Design review of an antibody Fv against a Vibrio carboxymuconolactone decarboxylase family protein

The site on this Vibrio carboxymuconolactone decarboxylase family protein posed a problem of mixed chemistry. Its mostly helical surface set acidic and basic side chains beside leucines, a histidine and several asparagines, so a binder had to cover nonpolar patches while accommodating the polar groups around them. All structures and binding effects described here were computed, and none was measured.

Target, possibly one domain of the full protein: MSWKERELATIAALANMNGVNSQLQAHYLIAMKNGVTPTQLKNFIDVMREECGEHIALNAADVLNTVLN

Starting Fv: VH: QVQLLESGGKLVKPGGSLRLSCAASGFTLSNSVIIWIRQAPGKGLEWISYIDGKIDLTIYADSLMGRFTISRDNAKNSLYLQMNSLRTEDTAVYYCARAELVIFSNNFVYRPIAHWGQGTLVTVSS VL: DIVMTQSPLSLPVTPGEPASISCRSSQSLVFQNGNSRFEWYLQKPGQSPQLLIYLASNRFSGVPDRFSGSGSGTDFTLKISRVEAEDAGVYYCMQLWERPFTFGGGTKVEIK

Structure prediction before any mutation:
């Protein structure tokens, strides 16, 4: 499993957990610092929508919004 | 102050096309979530689309069936709703609204649909 | 689709009296921290809708404290402790849990 795939898996796990948005925010920042693009994260949010549901994907998007300029 | 102004509503024939505008002032549209909602005369509210400009995410209601498309002009701080293959049931007042990001303790986040424009009337009739 | 069912459809109220509006969703709207992705709106005659309550119970900025929301999951209530003439209009509930995001059919509050 690539480092990027492992980081995305961590982001997905955190997005499905209650009360861990601070950790989710931190892992978005780590992923982007290490070369994951905002477009890749947006596409991954779409995967989460299909696999986990709309309410999970909306939270993931809103937390991503807190870390993007 | 935060404002949204819809424009472009007019009378069109069935099968026609129309582009609506949502002009934003007092905030940056490309960093915001915008919701399109419509209301047929004398009827209730119907959601059309959800647009997060910051992450370039657009969600449409299934009722659009590929007929409606969102585009943006960031230089004009404006969002456009292109409506094609219009039907009489598309007759409505069309609103754009801004969903504010609210951040709670422990970074719990939510987006209430807080600010609504005045609406623009689209009439689809022979 | 999630069906939002409001009752009553019409509610005549004498000024100064309380009012209660209910909304039921066809499935649970609970997401993070026990919160429900649920909002209340008022559309006054000739105006666009305005947000009253978000997350079922949070008053939006500038909304008078006579408005309160309660409920969770599938059953939600909006209460007006003392109705004023300016409260007339159609009240809508909305879910933002799952697309298509859907509104209730509305409750028309009329001042007698």
């Amino acid at each position: 499993m690539s480092w990027k795939e492992r980081e995305l898996a961590t982001i997905a796990a955190l997005a499905n957990m209650n009360g861990v948005n601070s950790q989710l925010q931190a892992h978005y920042l780590i992923a982007m610092k290490n070369g994951v693009t905002p477009t890749q994260l947006k596409n991954f949010i779409d995967v989460m929508r299909e696999e986990c549901g709309e309410h999970i994907a909306l939270n993931a998007a809103d937390v991503l919004n807190t870390v993007l300029n | 102050q935060v404002q949204l102004l819809e424009s472009g509503g007019k009378l069109v024939k069935p099968g026609g096309s129309l582009r609506l505008s949502c002009a934003a002032s007092g905030f940056t549209l490309s960093n915001s979530v915008i919701i399109w909602i419509r209301q047929a005369p004398g009827k209730g509210l119907e959601w059309i689309s959800y647009i997060d400009g910051k992450i370039d995410l657009t969600i449409y209601a299934d009722s659009l069936m590929g007929r409606f498309t969102i585009s943006r002009d960031n230089a004009k701080n404006s969002l456009y709703l292109q409506m094609n293959s219009l039907r009489t049931e598309d007759t409505a007042v069309y609103y754009c609204a801004r969903a504010e990001l609210v951040i709670f303790s422990n970074n719990f986040v939510y987006r209430p649909i807080a600010h609504w424009g005045q609406g623009t009337l689209v009439t689809v009739s022979s | 689709d999630i069906v939002m069912t409001q009752s009553p459809l019409s509610l005549p109220v004498t000024p100064g009296e309380p009012a209660s509006i209910s909304c039921r969703s066809s499935q649970s709207l609970v997401f993070q921290n026990g919160n429900s992705r649920f909002e209340w709106y008022l559309q006054k005659p000739g105006q666009s809708p305005q947000l009253l309550i978000y997350l079922a119970s949070n008053r939006f900025s500038g909304v008078p404290d006579r408005f309160s929301g309660s409920g969770s999951g599938t059953d939600f209530t909006l209460k007006i402790s003392r109705v004023e003439a300016e409260d007339a209009g159609v009240y809508y509930c909305m879910q933002l849990w799952e697309r298509p995001f859907t509104f209730g059919g509305g409750t028309k509050v009329e001042i007698k």

Numbering runs sequentially along each chain, with binder residues marked heavy or light. Each trial was compared with the parent, the best design up to that point.

Trial 1, heavy N31M + light F31W, was predicted to be deleterious. Heavy position 31, in CDR-H1, only grazed target N69 with either side chain. In CDR-L1, the phenylalanine had brushed target H55, whereas the tryptophan lay against target H55 and N59 and hydrogen-bonded to the H55 backbone. These added contacts did not explain the decline.

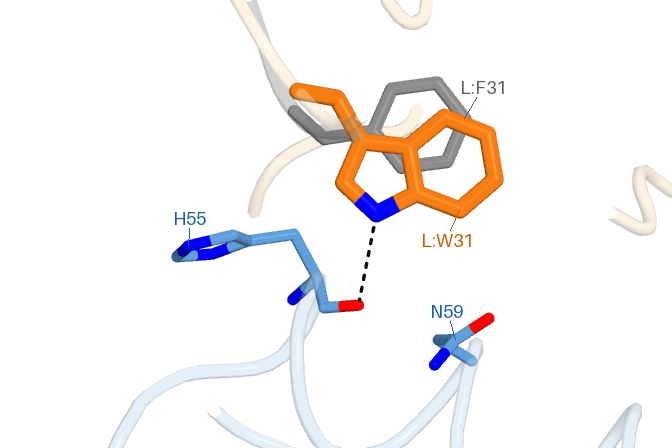
Light F31W near target H55 and N59, with the old side chain in gray, the new one in orange and target residues in blue. Throughout, dashed lines are the polar contacts of just the one model drawn; the text counts only contacts that most of the models share.

Trial 2, light F31V + light R99Y, was expected to reduce affinity sharply. Light R99, in CDR-L3, had formed salt bridges with target E50 and E54, despite lying near the like charge of target R49. Tyrosine could not supply that charge, and valine shrank the side chain beside target H55. The variant could not be placed reliably, so its contacts were unknown.

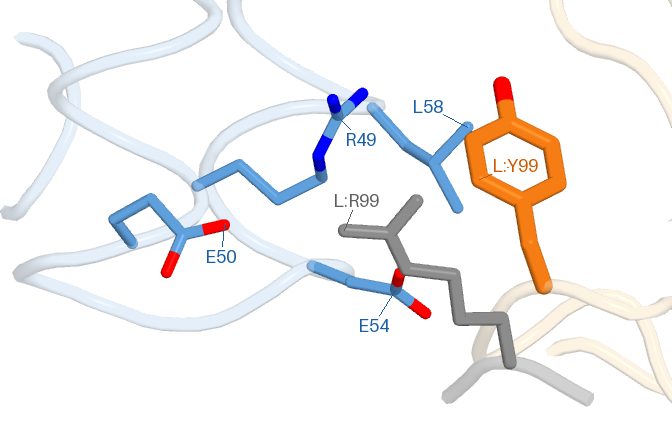
Light R99Y with target R49, E50, E54 and L58.

Trial 3, light Q32V + light R37W, scored far below the parent. Within CDR-L1, light Q32 had hydrogen-bonded to the backbone of target M17, and light R37 had rested on target H55 and L58. No dependable complex emerged. Valine's lack of a polar group or tryptophan's rigid bulk could have been responsible.

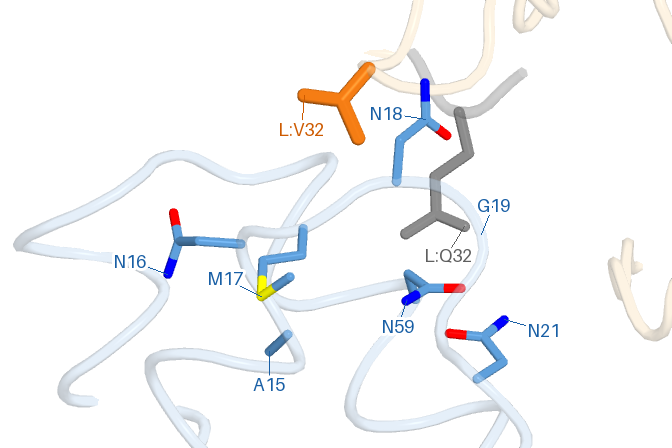
Light Q32V laid onto the parent's pose, near target M17, N18, G19 and N59.

Trial 4 combined heavy L101N + heavy R111P + light Q32Y and was predicted to be strongly deleterious. Both heavy residues, in CDR-H3, had pressed against target D62, with the arginine also forming a salt bridge to it and a hydrogen bond to target N65. Proline removed that charge and may have distorted the loop, while tyrosine replaced the amide that had reached target M17. The binding mode was left unresolved.

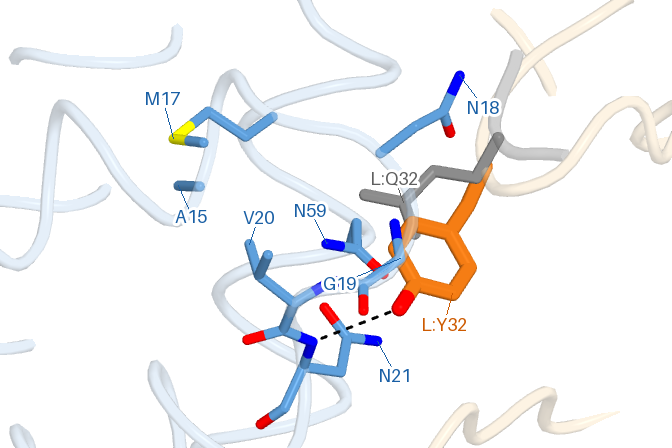
Light Q32Y with target M17, N18, G19 and N21.

Trial 5, heavy K54Q + light N33Q + light W97F, was expected to be a much stronger binder and became the parent. Heavy Q54, in CDR-H2, still touched target N65 and L68, though of the lysine's backbone hydrogen bonds it kept only the one to N65. Light Q33 retained its backbone bond to target N18 and added contact with target G19. Light F97 preserved the tryptophan's contact and backbone pairing with target H55. Elsewhere, light Q32 gained a bond to the target G19 backbone and contact with target N59, light E98 reached target G53, and heavy R111 lost its bond to target N65. A closer light-chain fit was a plausible cause, but no single change could be credited.

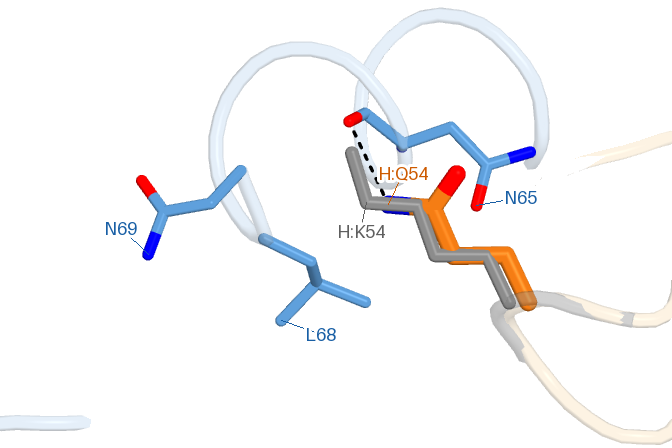
Heavy K54Q with target N65, L68 and N69.

Trial 6, heavy Y50F, was expected to reduce affinity. Both rings lay against target L58, while heavy L57 lost contact with target K42 in the variant. The tyrosine hydroxyl may have suited the polar surroundings, but it had no identified partner, and the contacts offered no clear explanation.

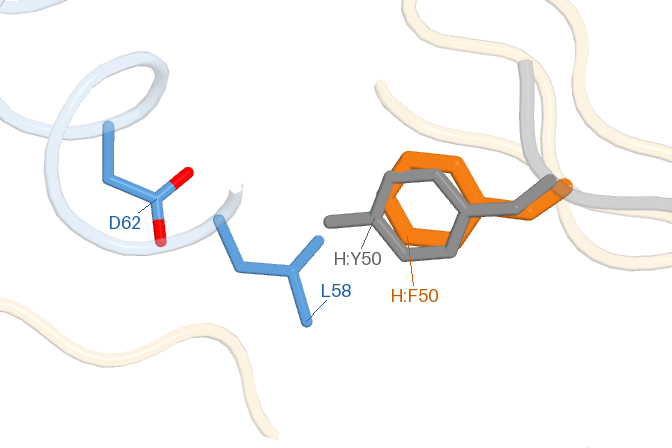
Heavy Y50F with target L58 and D62.

Trial 7, heavy I55A + light E98S + light F101R, scored well below the parent, by a wide margin. Heavy I55 had covered target A61 and L64, and light F101 had covered target E54 and L58. Light E98 had lain along target G53 and E54, hydrogen-bonding to the E54 backbone and to target H55. The variant had no trustworthy placement, perhaps because it gave up two hydrophobic side chains and shortened a polar one at once.

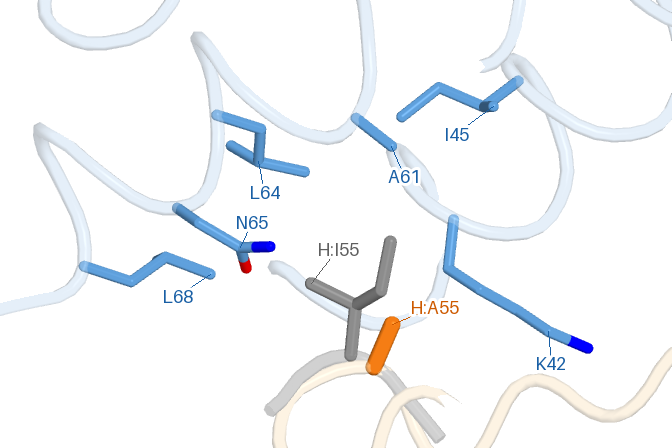
Heavy I55A laid onto the parent's pose, near target K42, A61 and L64.

Trial 8, heavy V109I, was predicted to be neutral, and the parent was retained. The extra carbon extended this CDR-H3 residue's contact from target D62 to V63 as well. However, light Q32 lost touch with target N59, and light Q33 with target G19, which may have offset any gain.

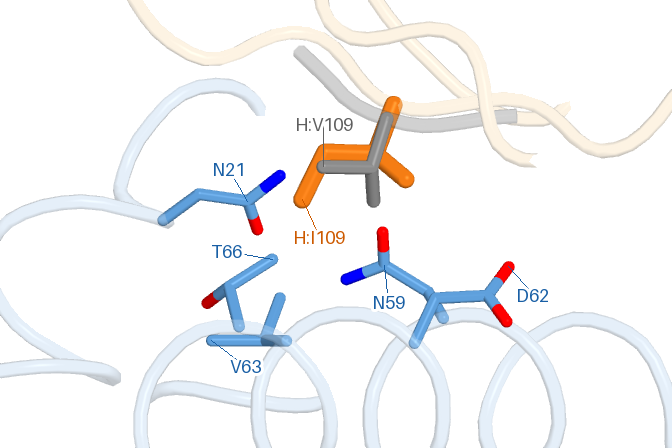
Heavy V109I with target D62, V63 and T66.

Trial 9, heavy L57T, was expected to enhance affinity and was carried forward. The CDR-H2 leucine had leaned on target K42 and R49, whereas threonine only skimmed those residues and target D46. A small polar side chain probably suited this charged patch better than a hydrophobic one, even with less contact.

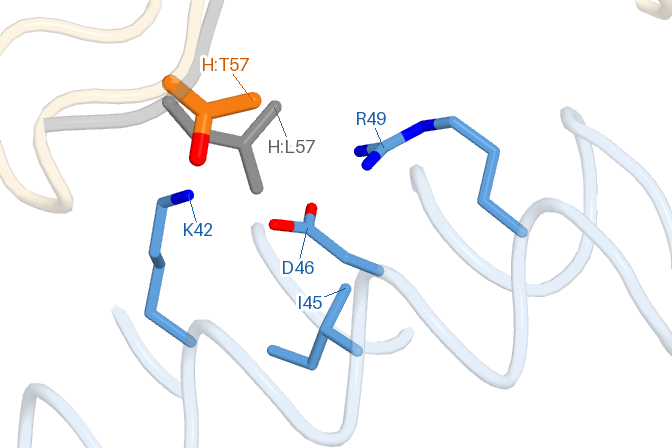
Heavy L57T with target K42, D46 and R49.

Trial 10, light F31L + light R99G, was expected to be a far weaker binder. Leucine maintained the contact with target H55, but glycine gave up the salt bridges to target E50 and E54 and the contact with target R49, hardly reaching E54. Light Q32 gained contact with target N18 but lost its bond to M17, and heavy N107 lost interactions with target N21 and Q25. The missing salt bridges were the likeliest cause, although light F31 had changed too.

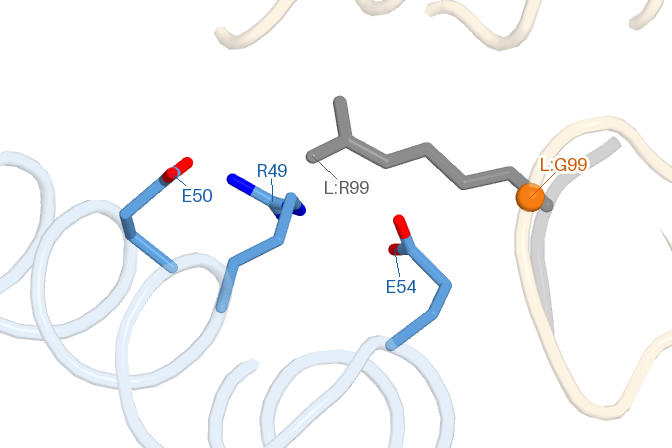
Light R99G with target R49, E50 and E54.

Trial 11, light F101V, was predicted to be severely deleterious. The CDR-L3 ring had spanned target E54 and L58, while valine made no consistent contact. Heavy I55 also drew away from target A61, and light Q32 from target N59. New hydrogen bonds from heavy Y50 to target R49 and E54 did not compensate. As a lone change, this was direct evidence that the ring mattered, probably by filling the space beside L58.

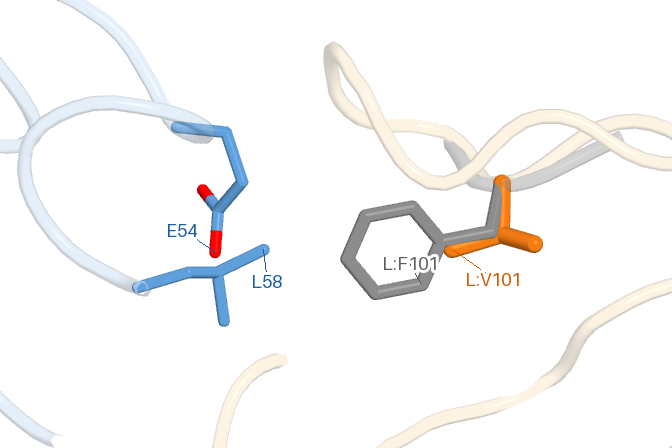
Light F101V with target E54 and L58.

Trial 12, heavy L101N + heavy R111S + light R99N, scored far below the parent. It removed the arginines paired with target D62 and with target E50 and E54, along with the leucine against D62. The prediction settled on no reliable arrangement, consistent with short neutral side chains being poor substitutes at these acids.

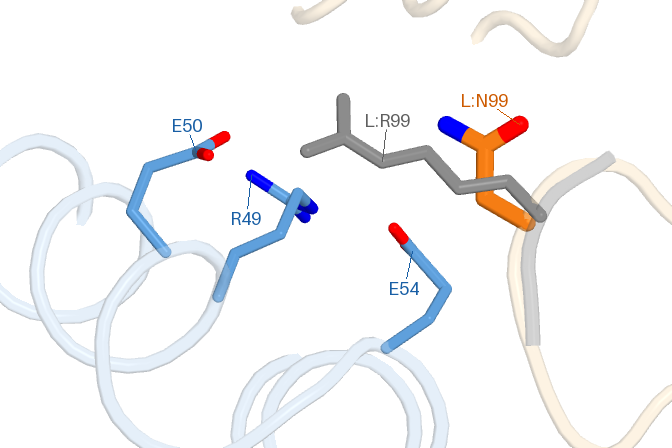
Light R99N laid onto the parent's pose, with target R49, E50 and E54.

Trial 13, heavy T58I + heavy F108L, was predicted to be beneficial and became the parent. Heavy position 58 made no persistent target contact with either residue, and heavy position 108 stayed at the fringe of target N21. Heavy N107 even lost hydrogen bonds to target S22 and Q25 and some contact with N21. The contacts did not account for the gain, which may have come from loop shape.

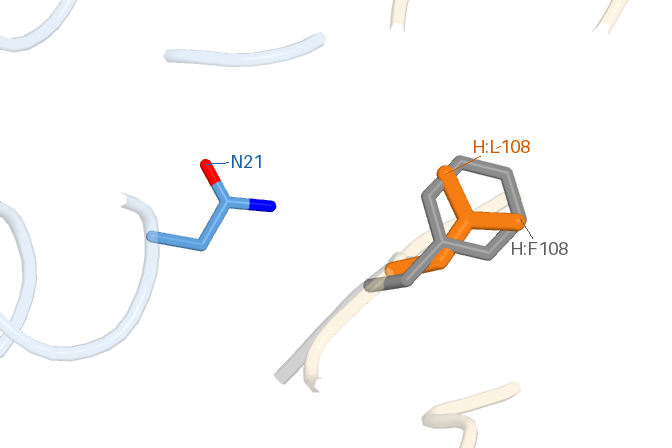
Heavy F108L beside target N21.

Trial 14, heavy L101R + light E98V, was expected to be a weaker binder. The arginine formed no salt bridge with target D62, instead trading the leucine's contact there for contact with target T66 and a bond to the N65 backbone. Valine still touched target E54 but lost the glutamate's hydrogen bonds and its contact with target G53. Heavy N107 regained its bond to target S22 and heavy V109 reached target T66, while light R99 sat close to the like-charged target R49. Either change could have carried the cost.

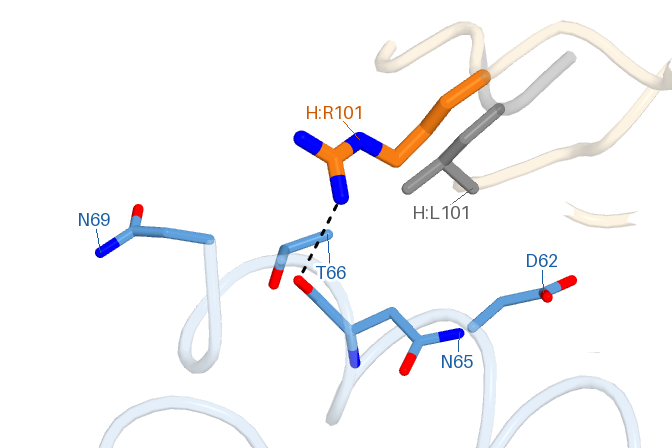
Heavy L101R with target D62, N65 and T66.

Trial 15, heavy R111S + light R37Y, was expected to reduce affinity greatly. Serine replaced the salt bridge to target D62 with a neutral hydrogen bond, and tyrosine lay on target H55, whereas light R37 had covered target L58. Light F31 gained contact with target I56, but heavy Q54 lost its bond to target N65, and light Q33 its contact with target G19. The lost charge pairing probably contributed, though it was not isolated.

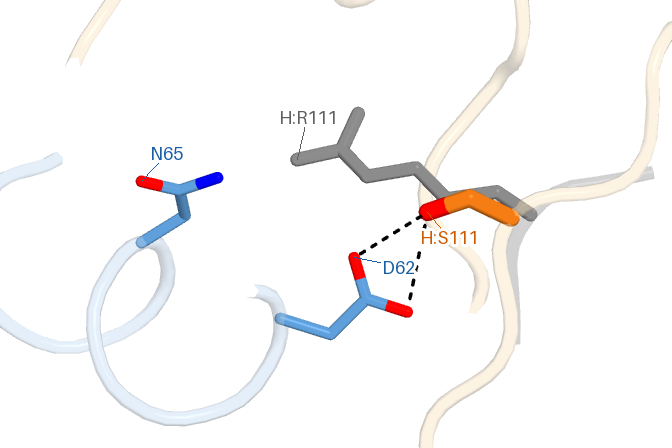
Heavy R111S with target D62 and N65.

The best design overall came from trial 13 and carried heavy K54Q + L57T + T58I + F108L and light N33Q + W97F. It scored far above the start, with a confidently predicted interface.

Final Fv: VH: QVQLLESGGKLVKPGGSLRLSCAASGFTLSNSVIIWIRQAPGKGLEWISYIDGQIDTIIYADSLMGRFTISRDNAKNSLYLQMNSLRTEDTAVYYCARAELVIFSNNLVYRPIAHWGQGTLVTVSS VL: DIVMTQSPLSLPVTPGEPASISCRSSQSLVFQQGNSRFEWYLQKPGQSPQLLIYLASNRFSGVPDRFSGSGSGTDFTLKISRVEAEDAGVYYCMQLFERPFTFGGGTKVEIK

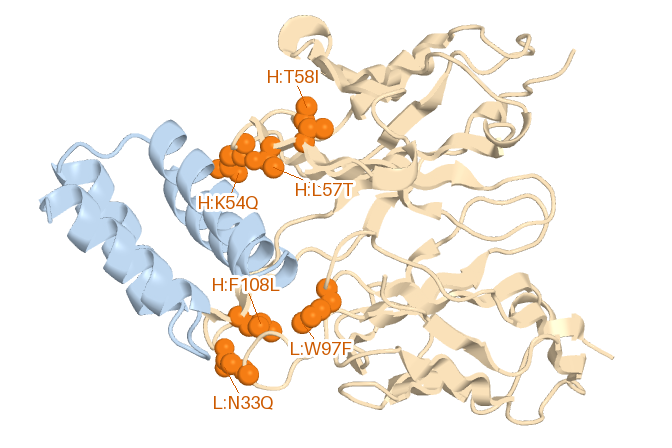
The final complex, with the target in pale blue, the binder in pale orange and side chains that differ from the start as orange spheres.

For this target, the predictions favored aromatic cover of target L58, from light F101 and heavy Y50, with tyrosine preferred to phenylalanine at the heavy position. They also favored arginines at light 99, facing target E54, and heavy 111, facing target D62. Every variant lacking either arginine fared much worse, although each carried other changes.

The favored design met target H55 with light F31, F97 and E98, and the target M17 to G19 loop with light Q32 and Q33. It also kept light R37 on target L58, heavy L101 on target D62 and heavy Q54 on target N65, though none of these residues was tested alone. Threonine was preferred to leucine at heavy 57, beside the charged patch, and heavy 109 accepted valine or isoleucine. The predictions argued against shrinking light F101, neutralizing the two salt-bridging arginines, or assuming that more contacts meant stronger binding.